How does a helical protein grip a surface that is part oily loop and part polar helix? That is the problem posed by this site on a transcriptional regulator from Natrialbaceae, where prolines and leucines lie beside backbone groups, asparagines and an arginine. Covering nonpolar atoms is generally favorable, but polar atoms that lose their water need new partners.

The target, which may be one domain of the protein: MDVAILEVVGPPLGLELNRGAIARNIDYSPDYVGRRTDLLVSCGLLHIDEDGGPYYSITDTGEKVLNRDISPDDLEALGPDSE

The starting design, a 94-residue minibinder: SELARLADKAIKAVEAGKSQNDVLDVLIYFLKVLERVRRRVTAGEASSYIKKMKRVEKLAKKKNPKKYKQVIKAAKQLIKVLKKVKKEAIARHN

Here is the predicted structure of the unmutated complex.
Amino acid sequence: MDVAILEVVGPPLGLELNRGAIARNIDYSPDYVGRRTDLLVSCGLLHIDEDGGPYYSITDTGEKVLNRDISPDDLEALGPDSE
Amino acid sequence: SELARLADKAIKAVEAGKSQNDVLDVLIYFLKVLERVRRRVTAGEASSYIKKMKRVEKLAKKKNPKKYKQVIKAAKQLIKVLKKVKKEAIARHN
């Protein structure tokens, strides 16, 4: 699921998407996607632009995760204390 | 021609003034299908899809470039992907 989030916003399209747009394209609820995108932001894999949004885009670190086959789920153990 | 149908759907969605997210849903799905069938796409088909994505980009820019900022970006990136797919198809023929 977290890899799917990074893939939707990341290469090759490299988009800035709100939570609803992400959720619609990976078959998960907006609430669940919202929690995972917030976690990915706190882990440094997504950038959040709160102006007009929030809109999410992939960071350089997020691209490295996709390219190195490191699962975002593995990064949950290194992320914030919640979850 | 599922890809052709999806590309036409994106053109029609922009013509109809659909939301950016509605158009992006079609373009993102187009990419998913394209990656699945990539090795079966011919050079002629890739050229046709490039023309359709250029149409999406032009319509979005004409209609409302602010509203369709991400649609325009997605169409430009899909053209880049499709040009690579076309080169791959030509190489397979040789």
């Amino acid at each position: 699921m977290d890899v799917a989030i990074l893939e939707v916003v990341g290469p090759p399209l490299g988009l800035e998407l709100n939570r609803g747009a992400i959720a619609r394209n990976i078959d998960y609820s907006p609430d669940y996607v919202g929690r995972r995108t917030d976690l990915l932001v706190s882990c440094g894999l997504l950038h959040i632009d709160e102006d007009g949004g929030p809109y999410y885009s992939i960071t350089d670190t997020g691209e490295k995760v996709l390219n190195r086959d490191i699962s975002p789920d593995d990064l949950e153990a290194l992320g914030p204390d919640s979850e | 021609s599922e890809l052709a149908r999806l590309a036409d759907k994106a053109i029609k969605a922009v013509e109809a003034g659909k939301s950016q997210n509605d158009v992006l849903d079609v373009l993102i799905y187009f990419l998913k299908v394209l990656e699945r069938v990539r090795r079966r796409v011919t050079a002629g088909e890739a050229s046709s899809y490039i023309k359709k994505m250029k149409r999406v980009e032009k319509l979005a820019k004409k209609k409302n470039p602010k509203k369709y900022k991400q649609v325009i970006k997605a169409a430009k990136q899909l053209i880049k992907v499709l040009k690579k797919v076309k080169k791959e198809a030509i190489a397979r023929h040789n």

All structures and binding changes here are computed predictions, not measurements. The binder meets the target through its helices 2 and 4, and each variant is made from the best design so far.

## Variant 1

Problem: I28, on binder helix 2, rests against target L15 and N25. Will I28P let the binder engage the target more strongly?

Solution: No, it is predicted to engage less strongly, and its placement is uncertain. Proline lacks a backbone NH and may disturb the helix in this sequence context. The starting design stays.

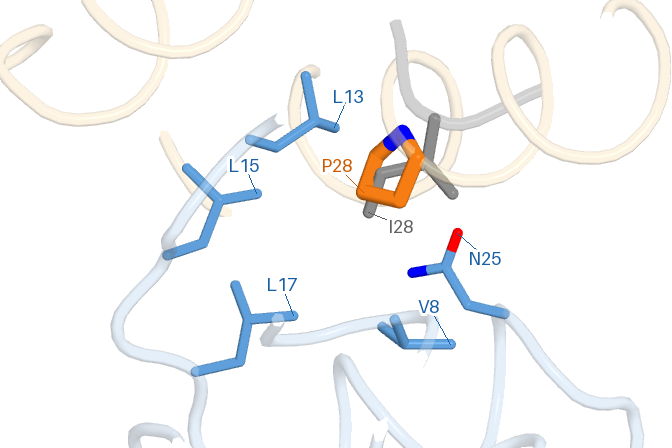
The I28P edit, with the old side chain gray, the new one orange, and target V8, L13, L15, L17 and N25 blue. Only one of the repeated predictions is pictured each time, with dashes for its possible hydrogen bonds; the discussion ignores those that don't recur across predictions.

## Variant 2

Problem: On binder helix 4, Q77 touches target L13, while V71 and V85 make no lasting contact. Is V71A with Q77E and V85I an upgrade?

Solution: No, the prediction is more of a sidegrade, and the edits are dropped. E77 still touches L13, and the other two remain out of contact. Glutamate probably offers the same short hydrocarbon stretch as glutamine.

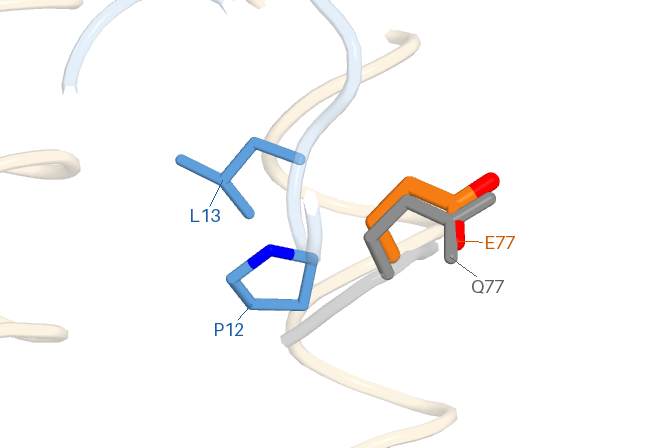
Q77E beside target P12 and L13.

## Variant 3

Problem: On helix 4, binder K73 hydrogen-bonds to the target G14 backbone, A74 grazes target L13 and L15, and L78 leans on L13. Would K73N, A74I and L78K together be a step backward?

Solution: Yes, predicted binding worsens, and no reliable arrangement emerges. A charge beside leucine, crowding at 74 or a lost hydrogen bond could each contribute.

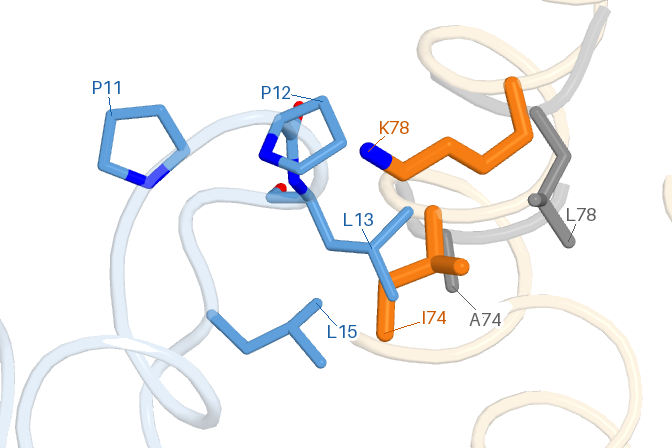
L78K and A74I laid onto the earlier design's pose, near target P11, P12, L13 and L15.

## Variant 4

Problem: On helix 2, binder N21 hydrogen-bonds to target N18 and touches target A21. Binder D25 forms a salt bridge with target R24 and a hydrogen bond with target N25. True or false: N21L with D25E would favor binding.

Solution: False; the pair is predicted to disfavor binding, and the new contacts are unclear. Leucine's side chain cannot hydrogen-bond, and glutamate holds its charge farther out, so either edit may spoil the fit.

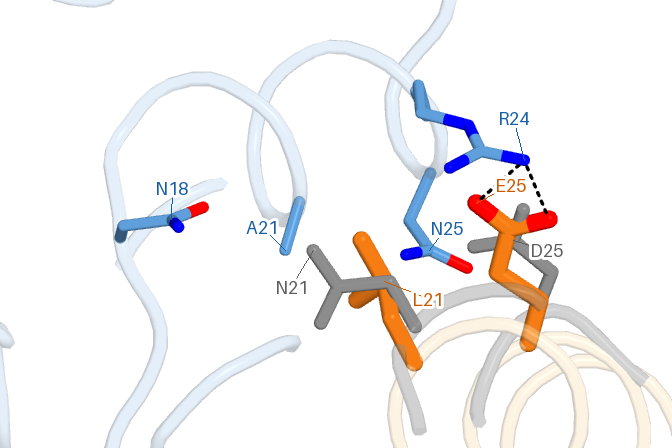
N21L and D25E with target N18, A21, R24 and N25.

## Variant 5

Problem: Binder V26, on helix 2, has no stable target contact, and Q77 lies against target L13. Could V26P with Q77N give a tighter hold?

Solution: No, the modelled hold stays similar, and neither edit is kept. P26 remains out of contact, while N77 still touches L13 and hydrogen-bonds to its backbone. That bond may only repay the cost of displacing water.

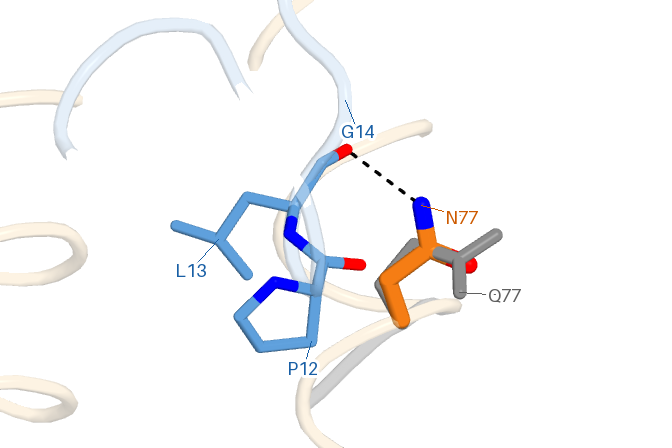
Q77N near target P12, L13 and G14.

## Variant 6

Problem: Binder Q70, on helix 4, lies against target E16 and hydrogen-bonds to its backbone. Is Q70H an upgrade?

Solution: No, it is a large predicted downgrade, with no dependable binding geometry. Histidine can form hydrogen bonds too, but its rigid ring probably cannot reproduce the reach and angle of glutamine's amide.

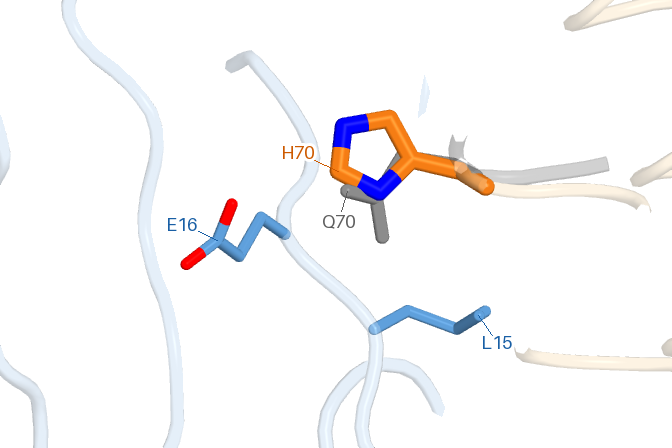
Q70H beside target L15 and E16.

## Variant 7

Problem: Binder L31, on helix 2, covers target P12 and L13, and Q77 also meets L13. Would L31I with Q77R be a step backward?

Solution: Yes, computed binding worsens sharply, and the complex is poorly defined. Isoleucine branches closer to the backbone and may fit the loop badly, while arginine adds bulk and charge. Their effects cannot be separated here.

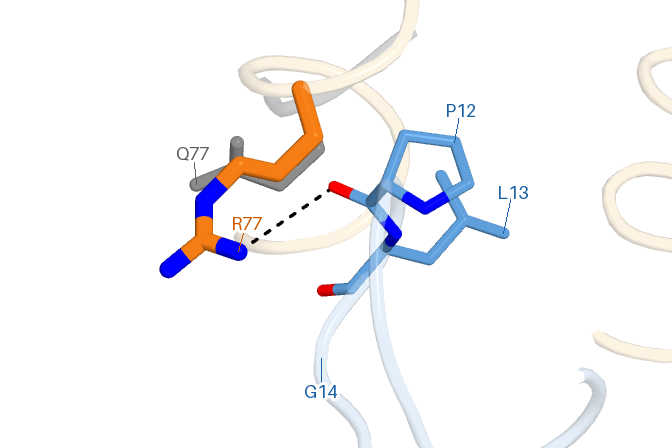
Q77R near target P12, L13 and G14.

## Variant 8

Problem: Binder Q77 still rests on target L13. True or false: relative to the best design so far, Q77N alone would favor binding.

Solution: False; predicted binding is essentially unaffected, so Q77 stays. N77 keeps the contact and hydrogen-bonds to the backbone of target P12 and L13. Trading bonds to water for bonds to protein may bring little net gain.

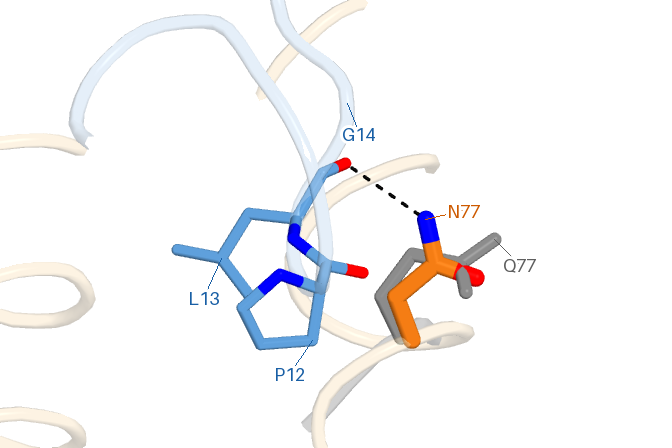
Q77N with target P12, L13 and G14.

## Variant 9

Problem: Binder L24, on helix 2, only brushes target L15 and L17. Could L24K give a tighter hold?

Solution: No, the predicted hold is far looser, and the binder cannot be placed reliably. Lysine likely brings a charge into oily surroundings that offer nothing to compensate for it.

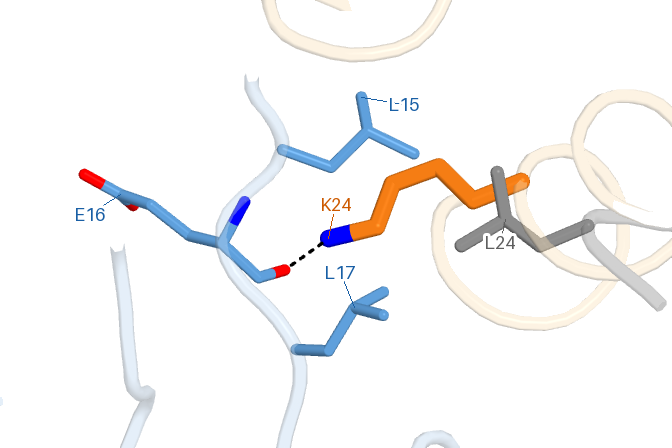
L24K near target L15, E16 and L17.

## Variant 10

Problem: Binder L78 sits against target L13. Will L78Y let the binder engage more strongly?

Solution: No, it is expected to engage less strongly. Its contacts are uncertain, but tyrosine's broad ring and hydroxyl may suit this spot less well than a compact, nonpolar leucine.

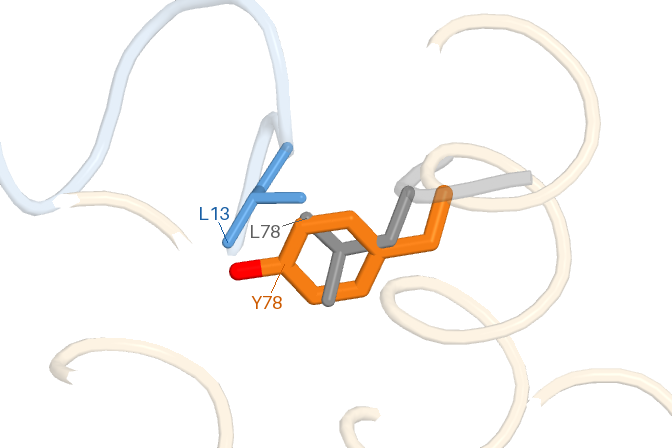
L78Y beside target L13.

## Variant 11

Problem: Binder L24 makes only glancing contact with target L15 and L17. Is L24Y an upgrade?

Solution: No, the model gives a large downgrade and no settled arrangement. Since both lysine and tyrosine fare badly, the position seems to need modest size as well as nonpolar character.

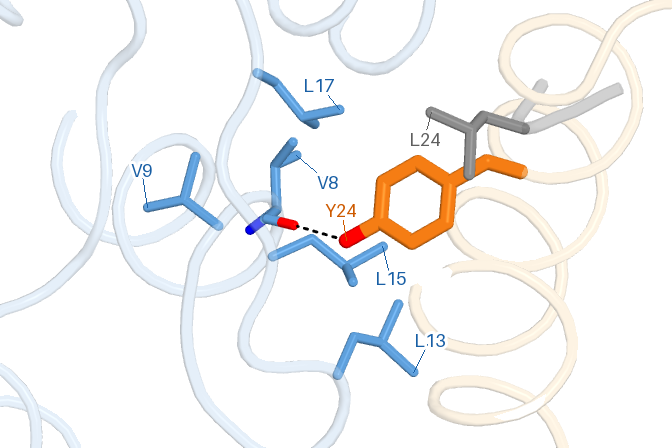
L24Y among target V8, V9, L13, L15 and L17.

## Variant 12

Problem: On helix 2, binder I28 contacts target L15 and N25, and K32 hydrogen-bonds to the backbone of that N25. Would I28S with K32Q be a step backward?

Solution: Yes, predicted binding worsens greatly, leaving the interface unresolved. Serine probably leaves L15 poorly covered, and glutamine may miss the hydrogen bond, but neither can be blamed alone.

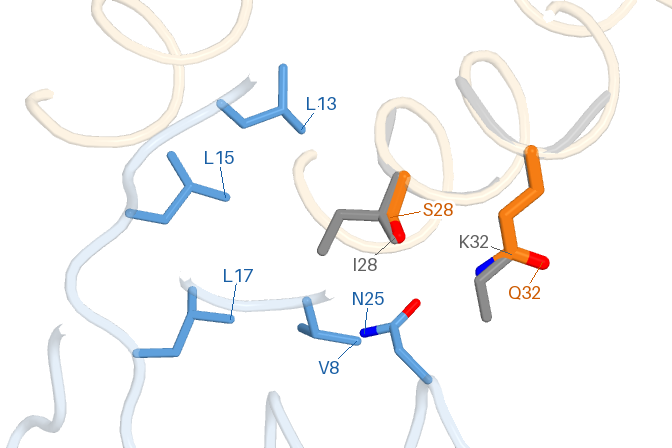
I28S and K32Q laid onto the earlier design's pose, with target V8, L13, L15, L17 and N25.

## Variant 13

Problem: Binder S19 lies in a loop and has no regular partner on the target. True or false: S19A would favor binding.

Solution: False; computed binding is about the same, and the starting design remains the best design so far. A19 also makes no lasting contact. Binder N21 stops touching target A21, apparently at little cost.

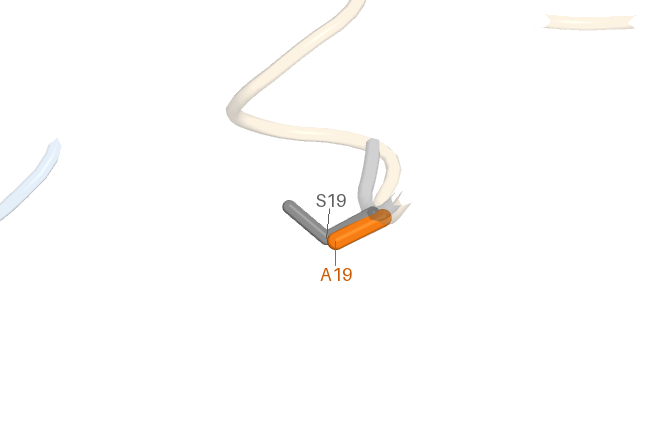
S19A, with no target residue close enough to draw.

## Variant 14

Problem: Binder A74, on helix 4, sits just within reach of target L13 and L15. Could A74L give a tighter hold?

Solution: No, a much looser hold is predicted, with no trustworthy placement. Leucine matches the chemistry of these neighbors, but there is probably too little room for it. A faint contact need not mean an empty pocket.

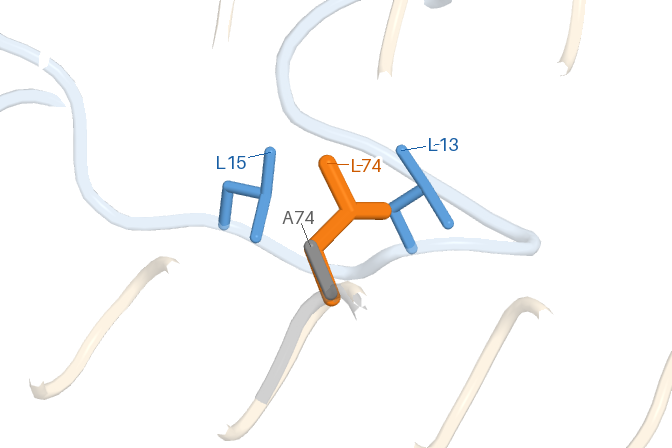
A74L laid onto the earlier design's pose, beside target L13 and L15.

## Variant 15

Problem: Binder N21 hydrogen-bonds to target N18 and touches target A21. Binder D25 pairs with target R24 and N25, and binder I28 rests on target L15 and N25. Will N21Q, D25A and I28P together let the binder engage more strongly?

Solution: Yes, it is predicted to engage more strongly, and all three edits carry forward. Q21 hydrogen-bonds to the backbone of target E16 and N18 and lies against L17, N18 and Y55. A25 gives up the salt bridge, nestles against target A21 and R24, and bonds through its backbone to target N25. P28 keeps isoleucine's partners and adds target V8 and L13.

Binder L24 now presses on target L15 and L17, and its backbone bonds to target N25. Meanwhile, binder K32 loses its hydrogen bond, and K73 and V81 stop resting on target G14 and P12, respectively.

A smaller residue at 25 and a longer one at 21 may let helix 2 settle differently, although no single edit can take the credit. I28P alone is unfavorable, so its effect appears to depend on its neighbors.

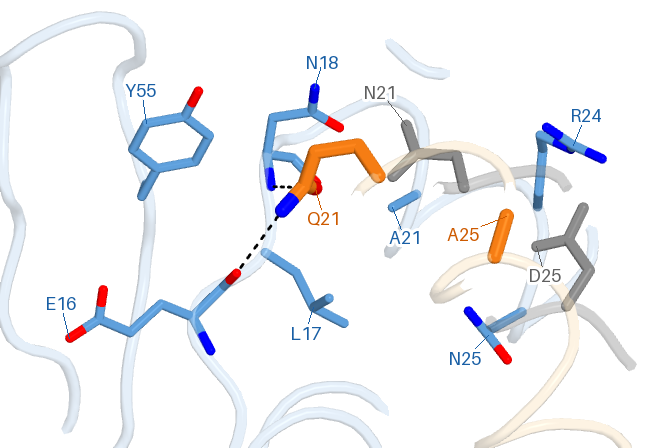
N21Q and D25A with target E16, L17, N18, A21, R24, N25 and Y55.

## Variant 16

Problem: On helix 2, binder Y29 touches target N25 and bonds to it through the binder backbone, while E35 has no stable contact. Is Y29K with E35R an upgrade?

Solution: Yes, it is a predicted upgrade, and both edits are kept. K29 retains the backbone bond and forms a salt bridge with target D27. R35 grazes target P12, while binder Q77 loses contact with that proline. Both edits make the binder more positive, which may suit this acidic target.

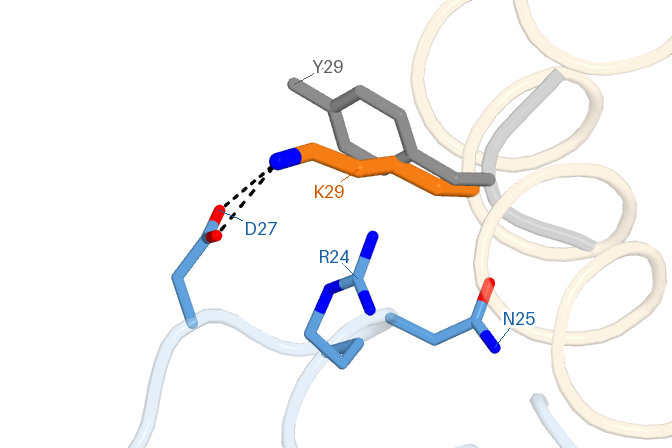
Y29K near target R24, N25 and D27.

## Variant 17

Problem: Binder V26 now skims target N25. Would V26P be a step backward?

Solution: No, it is a computed step forward and becomes the best design so far. P26 has no lasting target contact. Binder L24 loses its contact with target L15 and its backbone bond to target N25, and P28 leaves target L13.

These contacts do not explain the gain. Proline may favor a helix shape that suits the edited neighbors, which would fit the lack of benefit when V26P accompanies Q77N in the starting design.

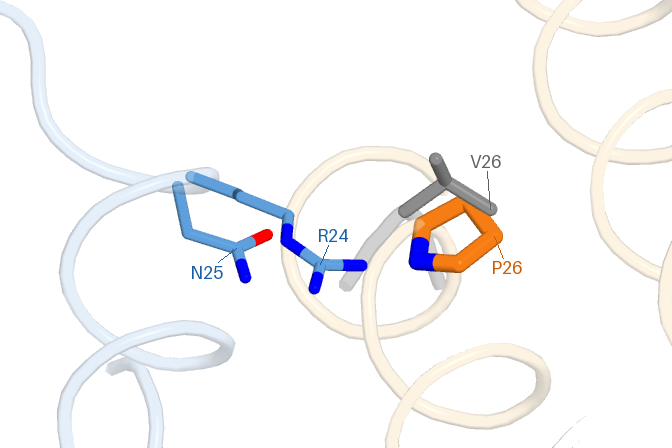
V26P near target R24 and N25.

## Variant 18

Problem: Binder Q21 bonds to the backbone of target E16 and N18 and touches L17, N18 and Y55. Binder P28 meets target V8, L15 and N25, and Q77 lies on target P12 and L13. Would Q21D, P28I and Q77E together be a step backward?

Solution: Yes, predicted binding worsens greatly, and the edits are discarded. D21 touches only target A21, I28 loses V8, and E77 keeps both partners. Binder L24 leaves target L17, and binder A25 leaves target A21 and R24. Binder K32 and K73 regain their starting contacts, which evidently does not compensate. Since Q77E keeps its contacts and appears harmless in variant 2, the edits at 21 and 28 are the likelier causes.

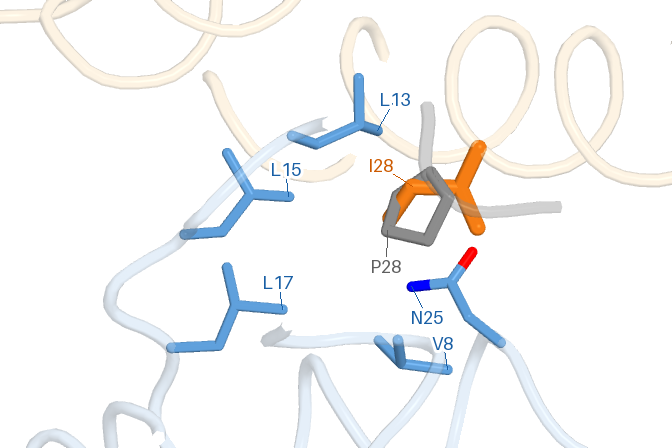
P28I among target V8, L13, L15, L17 and N25.

## What this target wants

The best design overall is variant 17, which carries N21Q, D25A, V26P, I28P, Y29K and E35R. It is predicted to bind far better than the starting design, with a confidently modelled interface.

Its sequence: SELARLADKAIKAVEAGKSQQDVLAPLPKFLKVLRRVRRRVTAGEASSYIKKMKRVEKLAKKKNPKKYKQVIKAAKQLIKVLKKVKKEAIARHN

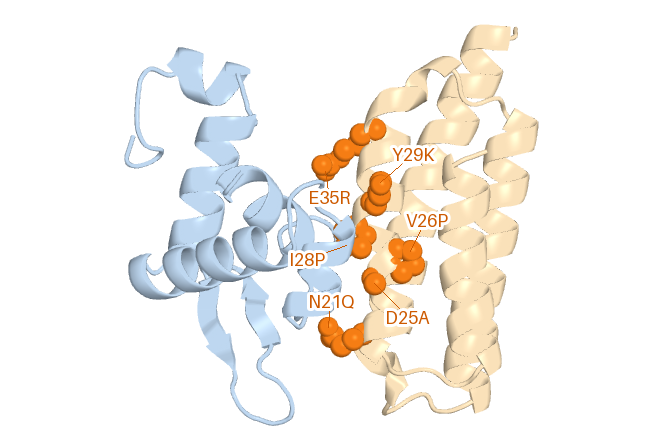
The final complex, with the target pale blue, the binder pale orange and side chains that differ from the start as orange spheres.

On binder helix 2, the predictions favor a combination: glutamine at 21 to reach the backbone of target E16 and N18, a small alanine at 25 against target A21 and R24, and proline at 28 against target V8, L15 and N25. Binder D22 supplies a salt bridge to target R24. In this setting, proline at 26 and the pair of positive residues at 29 and 35 are also favored, although the salt bridge to target D27 is absent from the final interface.

Against the target's oily loop, the predictions favor keeping leucines at binder positions 24, 31 and 78, alanine at 74, and glutamine at 70 to bond with the target E16 backbone. Position 77 accepts glutamine, asparagine or, apparently, glutamate.

They argue against lysine or tyrosine at 24, histidine at 70, added bulk at 74 and tyrosine at 78. Leucine or aspartate at 21, serine at 28, isoleucine at 31, arginine at 77 and lysine at 78 are also suspect, though each appears only alongside other edits.